# Reading a minibinder interface, change by change

The target is a DUF5626 domain-containing protein from Levilactobacillus: MHRFTPALLITLTTFGLALTAPTPTATAQAATWHKGTPKIIRGKWRGTTHKVKQIHYQGHADLIIKAKSITNNPALPPRDPNYSTKLHYKKTGKKTYTIKGRQYNNAPAKGVKITFKIKVYSHHKIHFKIMHDGRTGNNGIFHRA

The starting minibinder has 71 residues: MLTLEKFEEVEEILEFMAKSKVSKNPSMMEFLEKVLKLHRKIVKKSKDPEEIKMAKKLIKKAEKILEQINQ

Folding the sequences together gives this model.
């Protein structure tokens, strides 16, 4: 819920006039953006298998989350993996993280802004979503590989 | 005729791949090779002119993508 810094403990009161009665000041501290990715989601993740029966083809999405990078590749259509760096995250809900950064691929050298949303169900199961992506074999349930 | 939806699914994927700016990619190569192998077999063995026509269309699209990848 909330985090105190040690520097705030002595100054929890909102008014000096409450010095004789303990008046707890619970401060809902807004989450700040942290560099990198949440430690609990780091690793290799595999998404749902998708099939194209006409040609006997199947693939699955892949997701690699490192301290400072995210690599993701959709199950369909086959394409080069997306690579995102300059990541910052914050917790935006219960077991839910928003990660912002810049995605690089074979096109623009400057990259494009990208936002991920990840909900953690367990150490082995997450929901991964790329925000504002209209075509995504990337979105959905991923299991730790 | 019975397989029209199956050809359309493959066509949609090929059209998306054609619009993508990607380098050589093993999964893309595998997909394209499977498209070519299976539809070339249809062209050789099918007795349905519409099925042959659709298979030839997919072969042409896949070959065009392969040319672009191998540039």
């Amino acid at each position: 819920m909330h985090r105190f810094t040690p520097a705030l403990l002595i100054t929890l009161t909102t008014f000096g006039l409450a010095l004789t009665a303990p008046t707890p000041t619970a401060t809902a501290q807004a989450a700040t953006w942290h560099k990198g990715t949440p430690k609990i989601i780091r690793g290799k993740w595999r998404g749902t298998t998708h099939k194209v029966k006409q040609i006997h083809y199947q693939g699955h999405a892949d997701l690699i989350i490192k301290a400072k990078s995210i690599t993701n590749n959709p199950a369909l259509p086959p394409r080069d993996p997306n690579y995102s760096t300059k990541l910052h995250y914050k917790k935006t809900g219960k077991k839910t993280y928003t990660i912002k950064g810049r995605q690089y691929n074979n096109a623009p050298a400057k990259g494009v802004k990208i936002t991920f949303k990840i909900k953690v169900y367990s150490h082995h199961k997450i929901h991964f979503k790329i925000m504002h992506d209209g075509r995504t074999g990337n979105n959905g349930i991923f299991h730790r590989a | 005729m019975l397989t029209l939806e199956k050809f359309e699914e493959v066509e949609e994927i090929l059209e998306f791949m054609a619009k993508s700016k990607v380098s050589k990619n093993p999964s893309m190569m595998e997909f394209l090779e499977k498209v070519l192998k299976l539809h070339r077999k249809i062209v050789k063995k099918s007795k349905d002119p519409e099925e042959i026509k659709m298979a030839k269309k997919l072969i042409k699209k896949a070959e065009k993508i392969l040319e672009q990848i191998n540039q």

Two binder helices and their connecting loop face two stretches of the target: V52 to Y57, and the loop from P77 to D80. All structures and outcomes here are computed, not measured, with each effect judged by comparing modelled interfaces. Each mutant is built on the working design, the best so far.

## K21->L

Q: Binder loop residue K21 only grazes target N106. Should K21->L be kept for affinity maturation?

A: No; it is predicted to undermine binding. The mutant has no reliably modelled position on the target, so contacts cannot explain why.

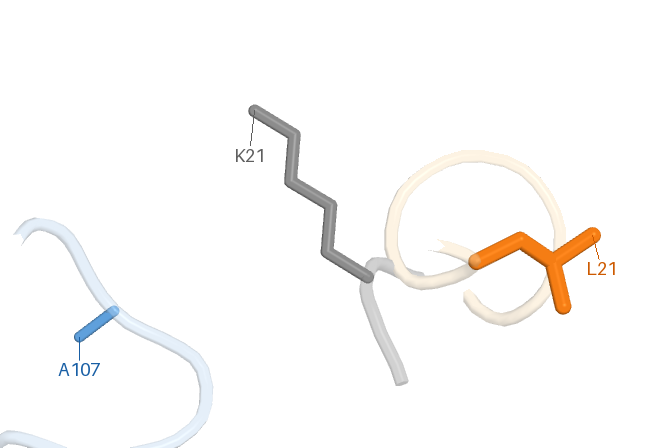
K21->L near target A107, with the old side chain gray, the new one orange and target residues blue. Here and below, any dashes link polar atoms that lie close in one sampled model; only those that persist from model to model count as bonds in the text.

## K6->E and S27->K

Q: K6, in helix 1, rests on target Q54; S27, in helix 2, brushes target Y57 and P78. Do K6->E and S27->K strengthen binding?

A: Yes, stronger binding is predicted, and this becomes the working design. The binder's E6 backbone and E9 both gain hydrogen bonds to target Q54, while K27 makes only glancing contact. Better engagement of that glutamine may help, though neither change is tested alone.

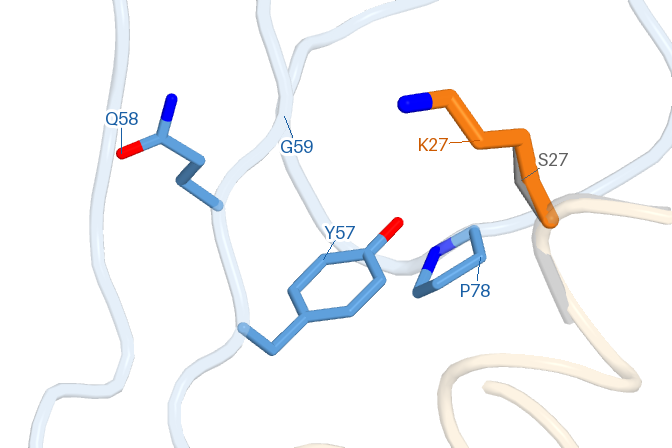
S27->K beside target Y57, Q58 and P78.

## M28->S

Q: M28, in helix 2, lies against target P78 and R79. Is binding lost with M28->S?

A: No, predicted binding improves, and the change is carried forward. Serine hardly reaches those residues, but binder I13 now meets target P78, and binder K27 hydrogen-bonds to the target's P74 backbone. The benefit may come from these neighbours resettling.

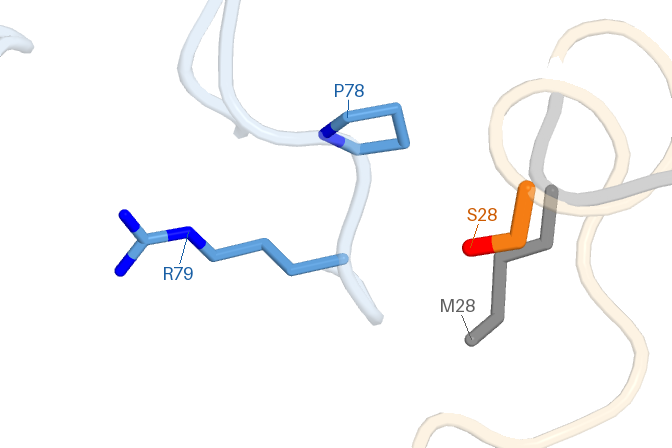
M28->S beside target P78 and R79.

## V22->E and F31->L

Q: Loop residue V22 touches target R79, and F31 in helix 2 sits against target I55, Y57 and P78. Where does the mutant with V22->E and F31->L land?

A: Far below the working design in predicted binding. E22 forms a salt bridge with target R79 and a hydrogen bond to the D80 backbone, but approaches D80's negative charge. L31 loses target I55. Repulsion, reduced hydrophobic coverage or both could be responsible.

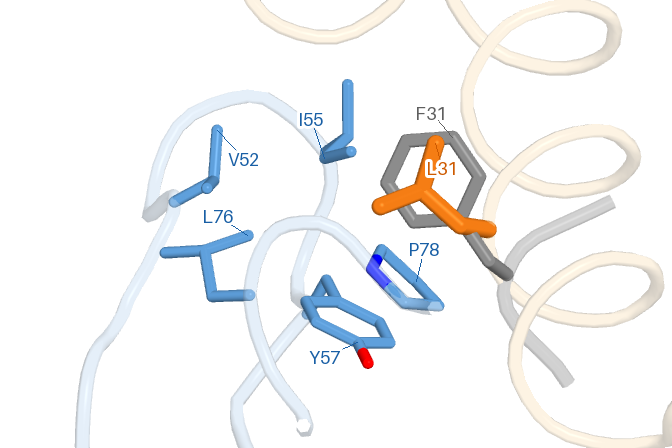
F31->L among target I55, Y57 and P78.

## I13->Y, F16->M and L38->W

Q: In helix 1, I13 contacts target P78, and F16 target P77 and R79; in helix 2, L38 contacts target Q54 and I55. Are I13->Y, F16->M and L38->W worth adopting?

A: They are optional; predicted binding seems unaffected, and the working design stays. Y13 reaches target V52, L76 and P77, M16 touches target P77 and T136, and W38 hydrogen-bonds to the target's I55 backbone. Losses, including binder K27's bond to target P74, may offset these gains.

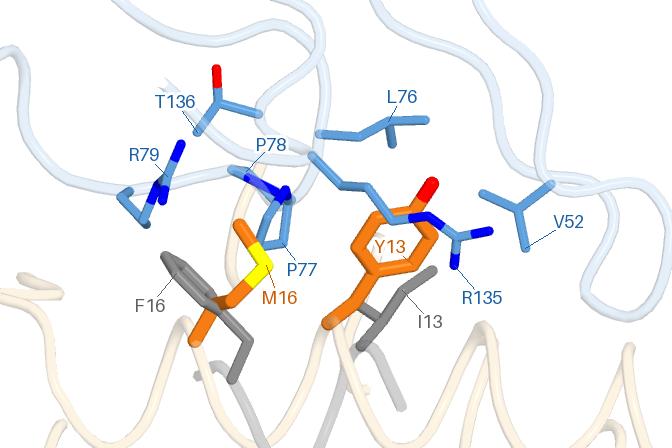
I13->Y and F16->M near target V52, L76, P77 and T136.

## S28->K, K34->R and L38->V

Q: Along helix 2, S28 skims target P78 and R79, and L38 meets target Q54 and I55. K34 lies across target I55, H56 and Y57, hydrogen-bonding to the H56 backbone. Do S28->K, K34->R and L38->V tighten binding?

A: No; modelled binding roughly matches the working design, which stands. K28 gains a salt bridge with target D80, R34 lacks the backbone bond, and V38 keeps only target I55. These effects may cancel.

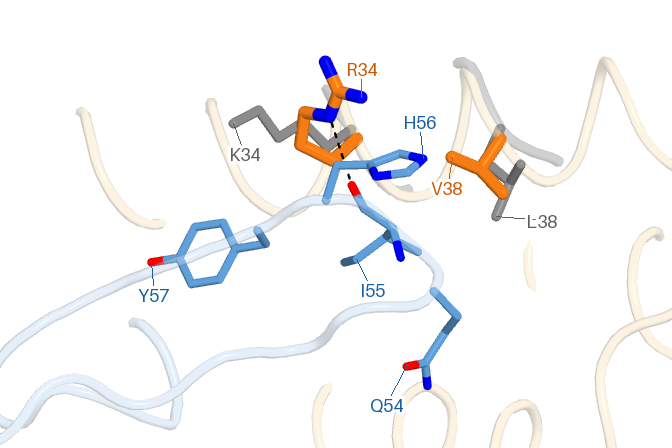
K34->R and L38->V along target Q54 to Y57.

## K27->A and K41->E

Q: In the working design, K27 hydrogen-bonds to the backbones of target H60 and P74, pairs with D62 and touches N73. K41, further along helix 2, has no steady partner. Is binding lost with K27->A and K41->E?

A: Yes, predicted binding declines. A27 merely grazes target Y57 and P78, and E41 finds no partner either. Losing the long, charged side chain at 27 is the likelier cause, though the pair is not separated.

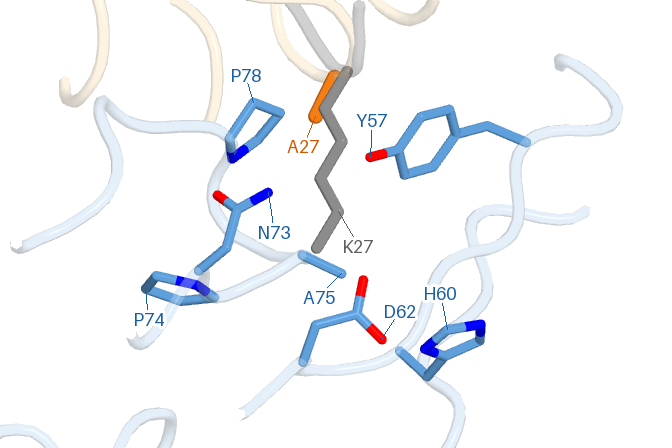
K27->A near target H60, D62, N73 and P74.

## E30->L

Q: E30, in helix 2, leans on target Y57. Where does E30->L land relative to the working design?

A: On par in the prediction, so E30 stays. Leucine also leans on the ring, suggesting that this contact needs no charge, though binder K34 loses its bond to target H56.

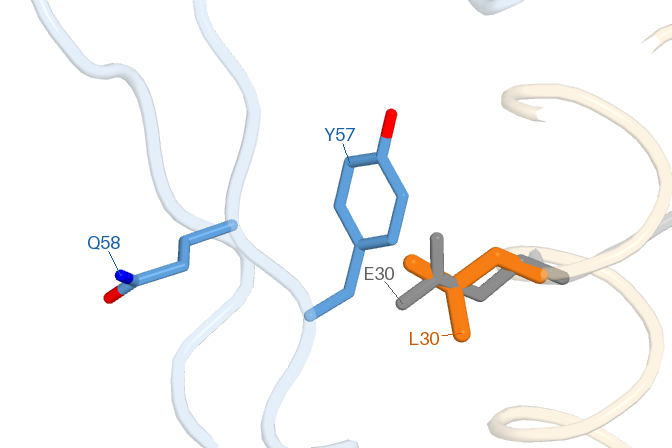
E30->L beside target Y57 and Q58.

## E8->K and F16->D

Q: E8, in helix 1, makes no lasting target contact, while F16 covers target P77 and R79. Should E8->K and F16->D go forward?

A: They are optional; computed binding is about the same, and neither is kept. K8 remains unengaged, while D16 touches target P77 and forms a salt bridge with R79. The aromatic ring appears dispensable.

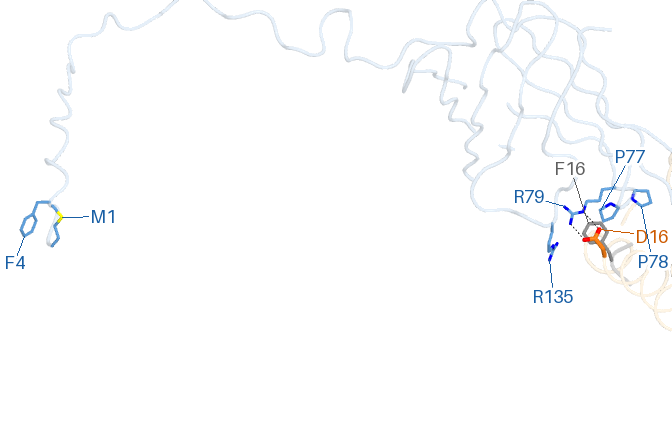
F16->D near target P77 and R79.

## L2->M, S28->E and E30->D

Q: L2, near the binder's N-terminus, touches target Q54; S28 brushes target P78 and R79; E30 meets target Y57. Do L2->M, S28->E and E30->D bring stronger binding?

A: No, modelled binding weakens. M2 and D30 keep their partners and E28 settles against its own, but binder I13 and V22 lose contacts with the target loop. An acid near target D80 may be unfavourable, although no single change can be blamed.

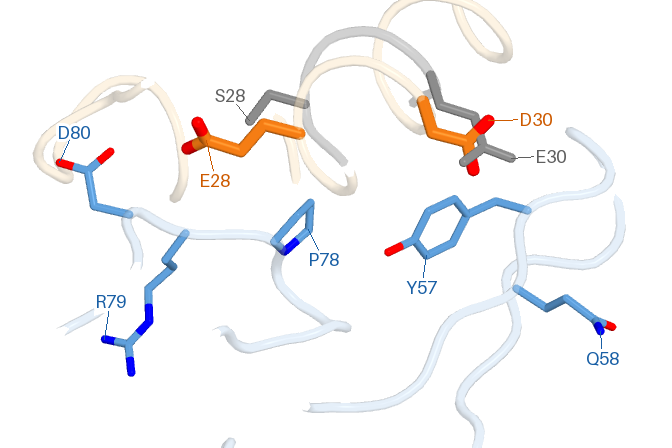
S28->E and E30->D near target Y57, P78, R79 and D80.

## F16->K and E30->W

Q: F16 rests on target P77 and R79, and E30 on target Y57. Do F16->K and E30->W cost any binding?

A: No, it is predicted to be preserved, and the working design is unchanged. K16 retains target P77 and W30 retains target Y57, so both positions seem to accept very different chemistry.

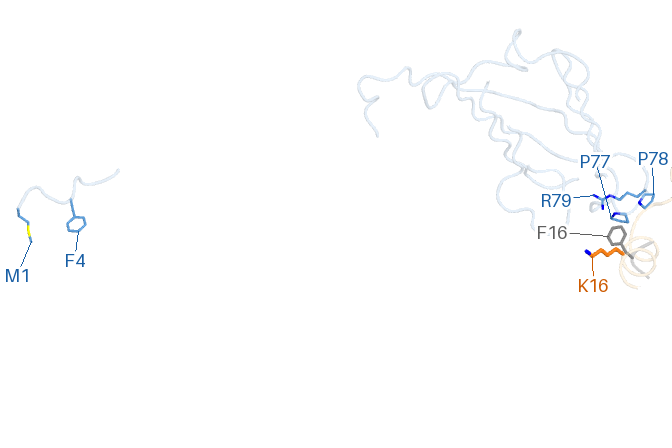
F16->K near target P77, P78 and R79.

## E6->V and F16->K

Q: E6 touches target Q54 and hydrogen-bonds to it through its own backbone; F16 contacts target P77 and R79. Where do E6->V and F16->K place the mutant?

A: Level with the working design in predicted binding, so neither is adopted. K16 again touches target P77. V6 keeps both interactions with target Q54, plausibly because a backbone bond needs no particular side chain.

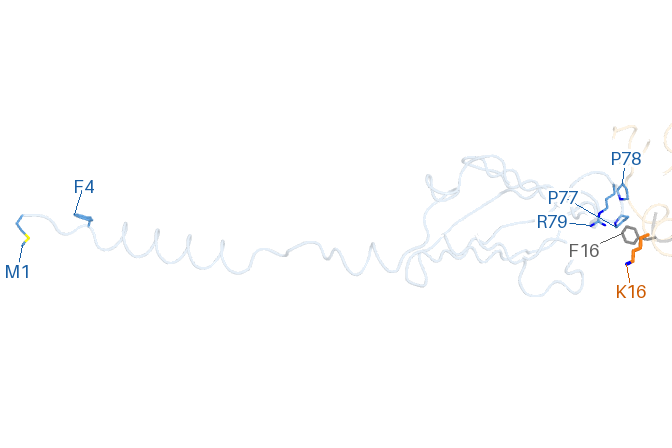
F16->K beside the target loop from P77 to R79.

## E11->G, E12->K and F16->D

Q: E11 and E12, in helix 1, have no steady target contacts, while F16 lies on target P77 and R79. Should E11->G, E12->K and F16->D be kept?

A: Yes; together they are predicted to boost binding, and they enter the working design. G11 and K12 remain unengaged. Binder D16, I13 and M17 touch target P77, and binder S20 meets target R79. F16->D was neutral alongside E8->K, so the other changes may contribute indirectly, perhaps through helix flexibility or charge.

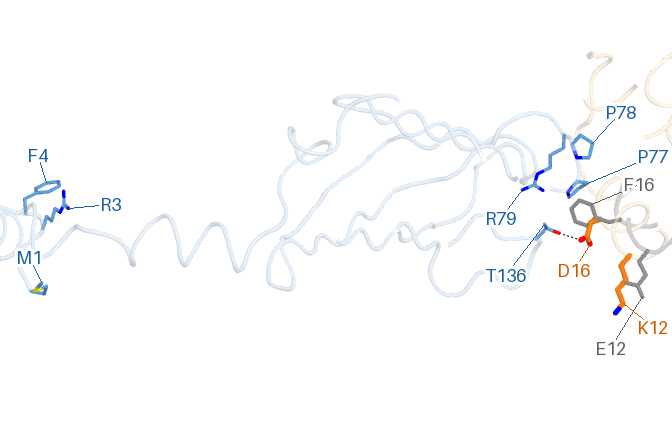
F16->D and E12->K with target R3, P77 and R79.

## E6->D and E9->K

Q: The E6 backbone and nearby E9 both hydrogen-bond to target Q54, against which E6 also rests. Do E6->D and E9->K strengthen binding?

A: No, predicted binding weakens sharply. D6 keeps only the backbone bond, and K9 scarcely reaches target K51 and Q54. A looser hold on Q54 is a plausible cause, to which either change could contribute.

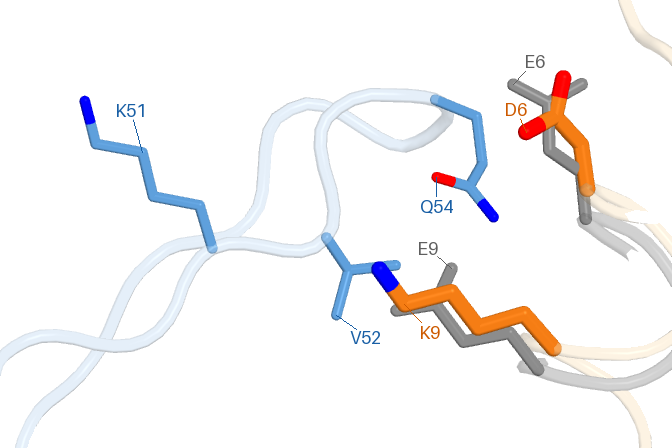
E9->K and E6->D near target K51, V52 and Q54.

## E9->L, E30->Q and L38->V

Q: E9 hydrogen-bonds to target Q54, E30 touches target Y57, and L38 contacts target Q54 and I55. Is binding lost with E9->L, E30->Q and L38->V?

A: Yes, computed binding declines. L9 only brushes target V52, Q30 eases off target Y57, and V38 holds just target I55. Since positions 30 and 38 have tolerated changes, the missing hydrogen bond at 9 is the leading suspect.

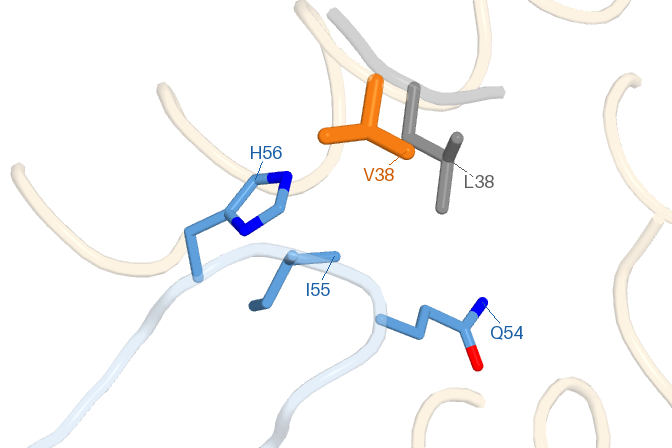
L38->V beside target Q54, I55 and H56.

## M17->W

Q: M17, in helix 1, nestles against target P77 and P78. Where does M17->W land?

A: Far below the working design in the prediction. W17 contacts target P77 and R79 but not P78, and binder D16, S20 and K21 lose interactions with that loop. The rigid indole probably cannot fit where flexible methionine does, shifting the binder.

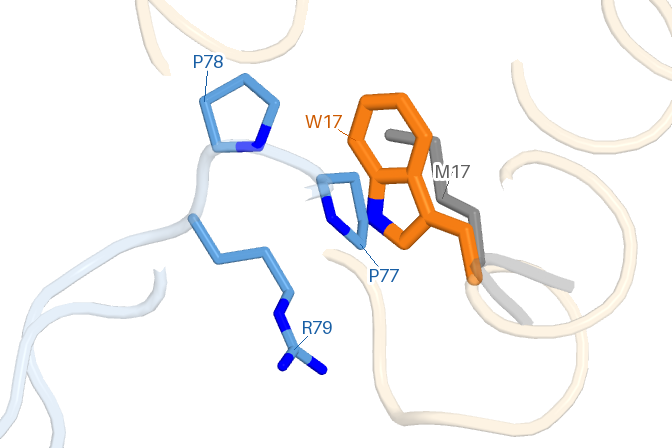
M17->W near target P77, P78 and R79, with the old binder laid onto the new pose.

## K34->V

Q: K34 lies along target I55 and H56 and hydrogen-bonds to the H56 backbone. Does K34->V belong in the design?

A: No; it is predicted to undermine binding severely. V34 touches only target I55, and binder E9 and K21 lose bonds to target Q54 and D80, respectively. The H56 bond has been lost before without penalty, so valine's short reach or poor helix preference may matter more.

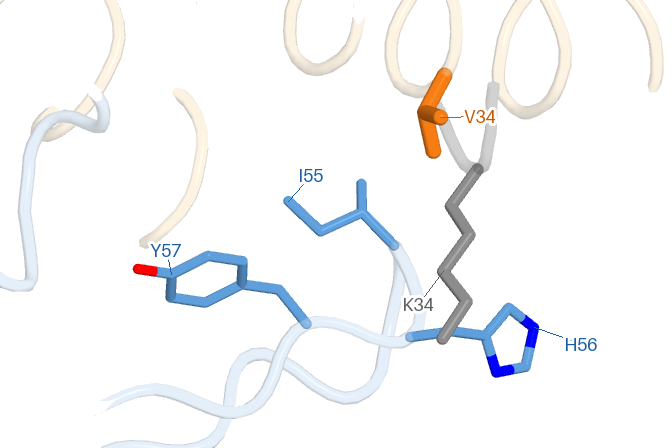
K34->V beside target I55, H56 and Y57.

## E9->Y and K34->L

Q: E9 bonds to target Q54, while K34 spans target I55 and H56 and bonds to the latter's backbone. Do E9->Y and K34->L bring stronger binding?

A: No, modelled binding falls steeply. Y9 rests on target V52, and L34 on target I55 and Y57, with both hydrogen bonds gone. Hydrophobic contact seems a poor substitute here, although the two effects cannot be separated.

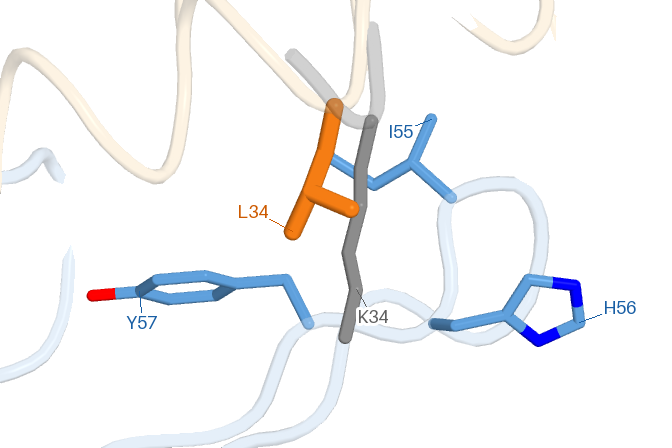
K34->L beside target I55, H56 and Y57.

## What this target wants

The best design combines K6->E, E11->G, E12->K, F16->D, S27->K and M28->S. Its interface is confidently modelled, and its predicted binding is far better than at the start.

Its sequence is: MLTLEEFEEVGKILEDMAKSKVSKNPKSMEFLEKVLKLHRKIVKKSKDPEEIKMAKKLIKKAEKILEQINQ

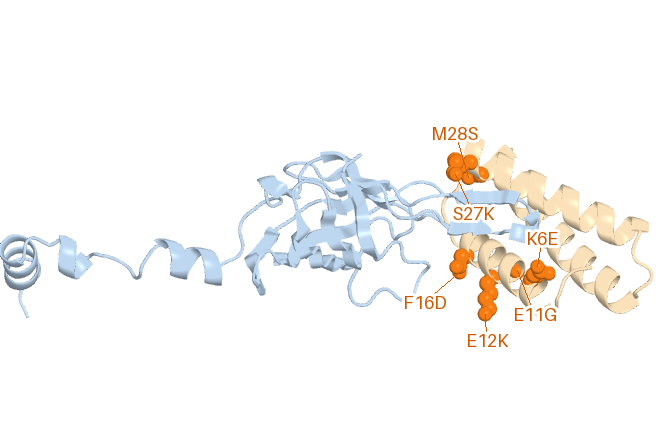
The final complex, with the target pale blue, the binder pale orange and side chains that differ from the start as orange spheres.

The predictions favor surrounding target Q54 with hydrogen bonds from binder E9 and the backbone at 6, supported by nonpolar V10 and L38. Along target I55 to Q58, they favor aromatic F31 and long, positively charged side chains at binder positions 27 and 34. The target's P77 and P78 suit binder I13 and flexible M17, with serine preferred to methionine at 28. Binder S20 to S23 hold target R79 and D80, while binder K21 also reaches target N105 and N106.

Binder positions 16 and 30 appear permissive. The predictions argue against leucine at 21, tryptophan at 17 and valine at 34. With less certainty, because these changes come in combinations, they also discourage replacing E9, shortening K27 or F31, and placing acids at 22 or 28, near target D80.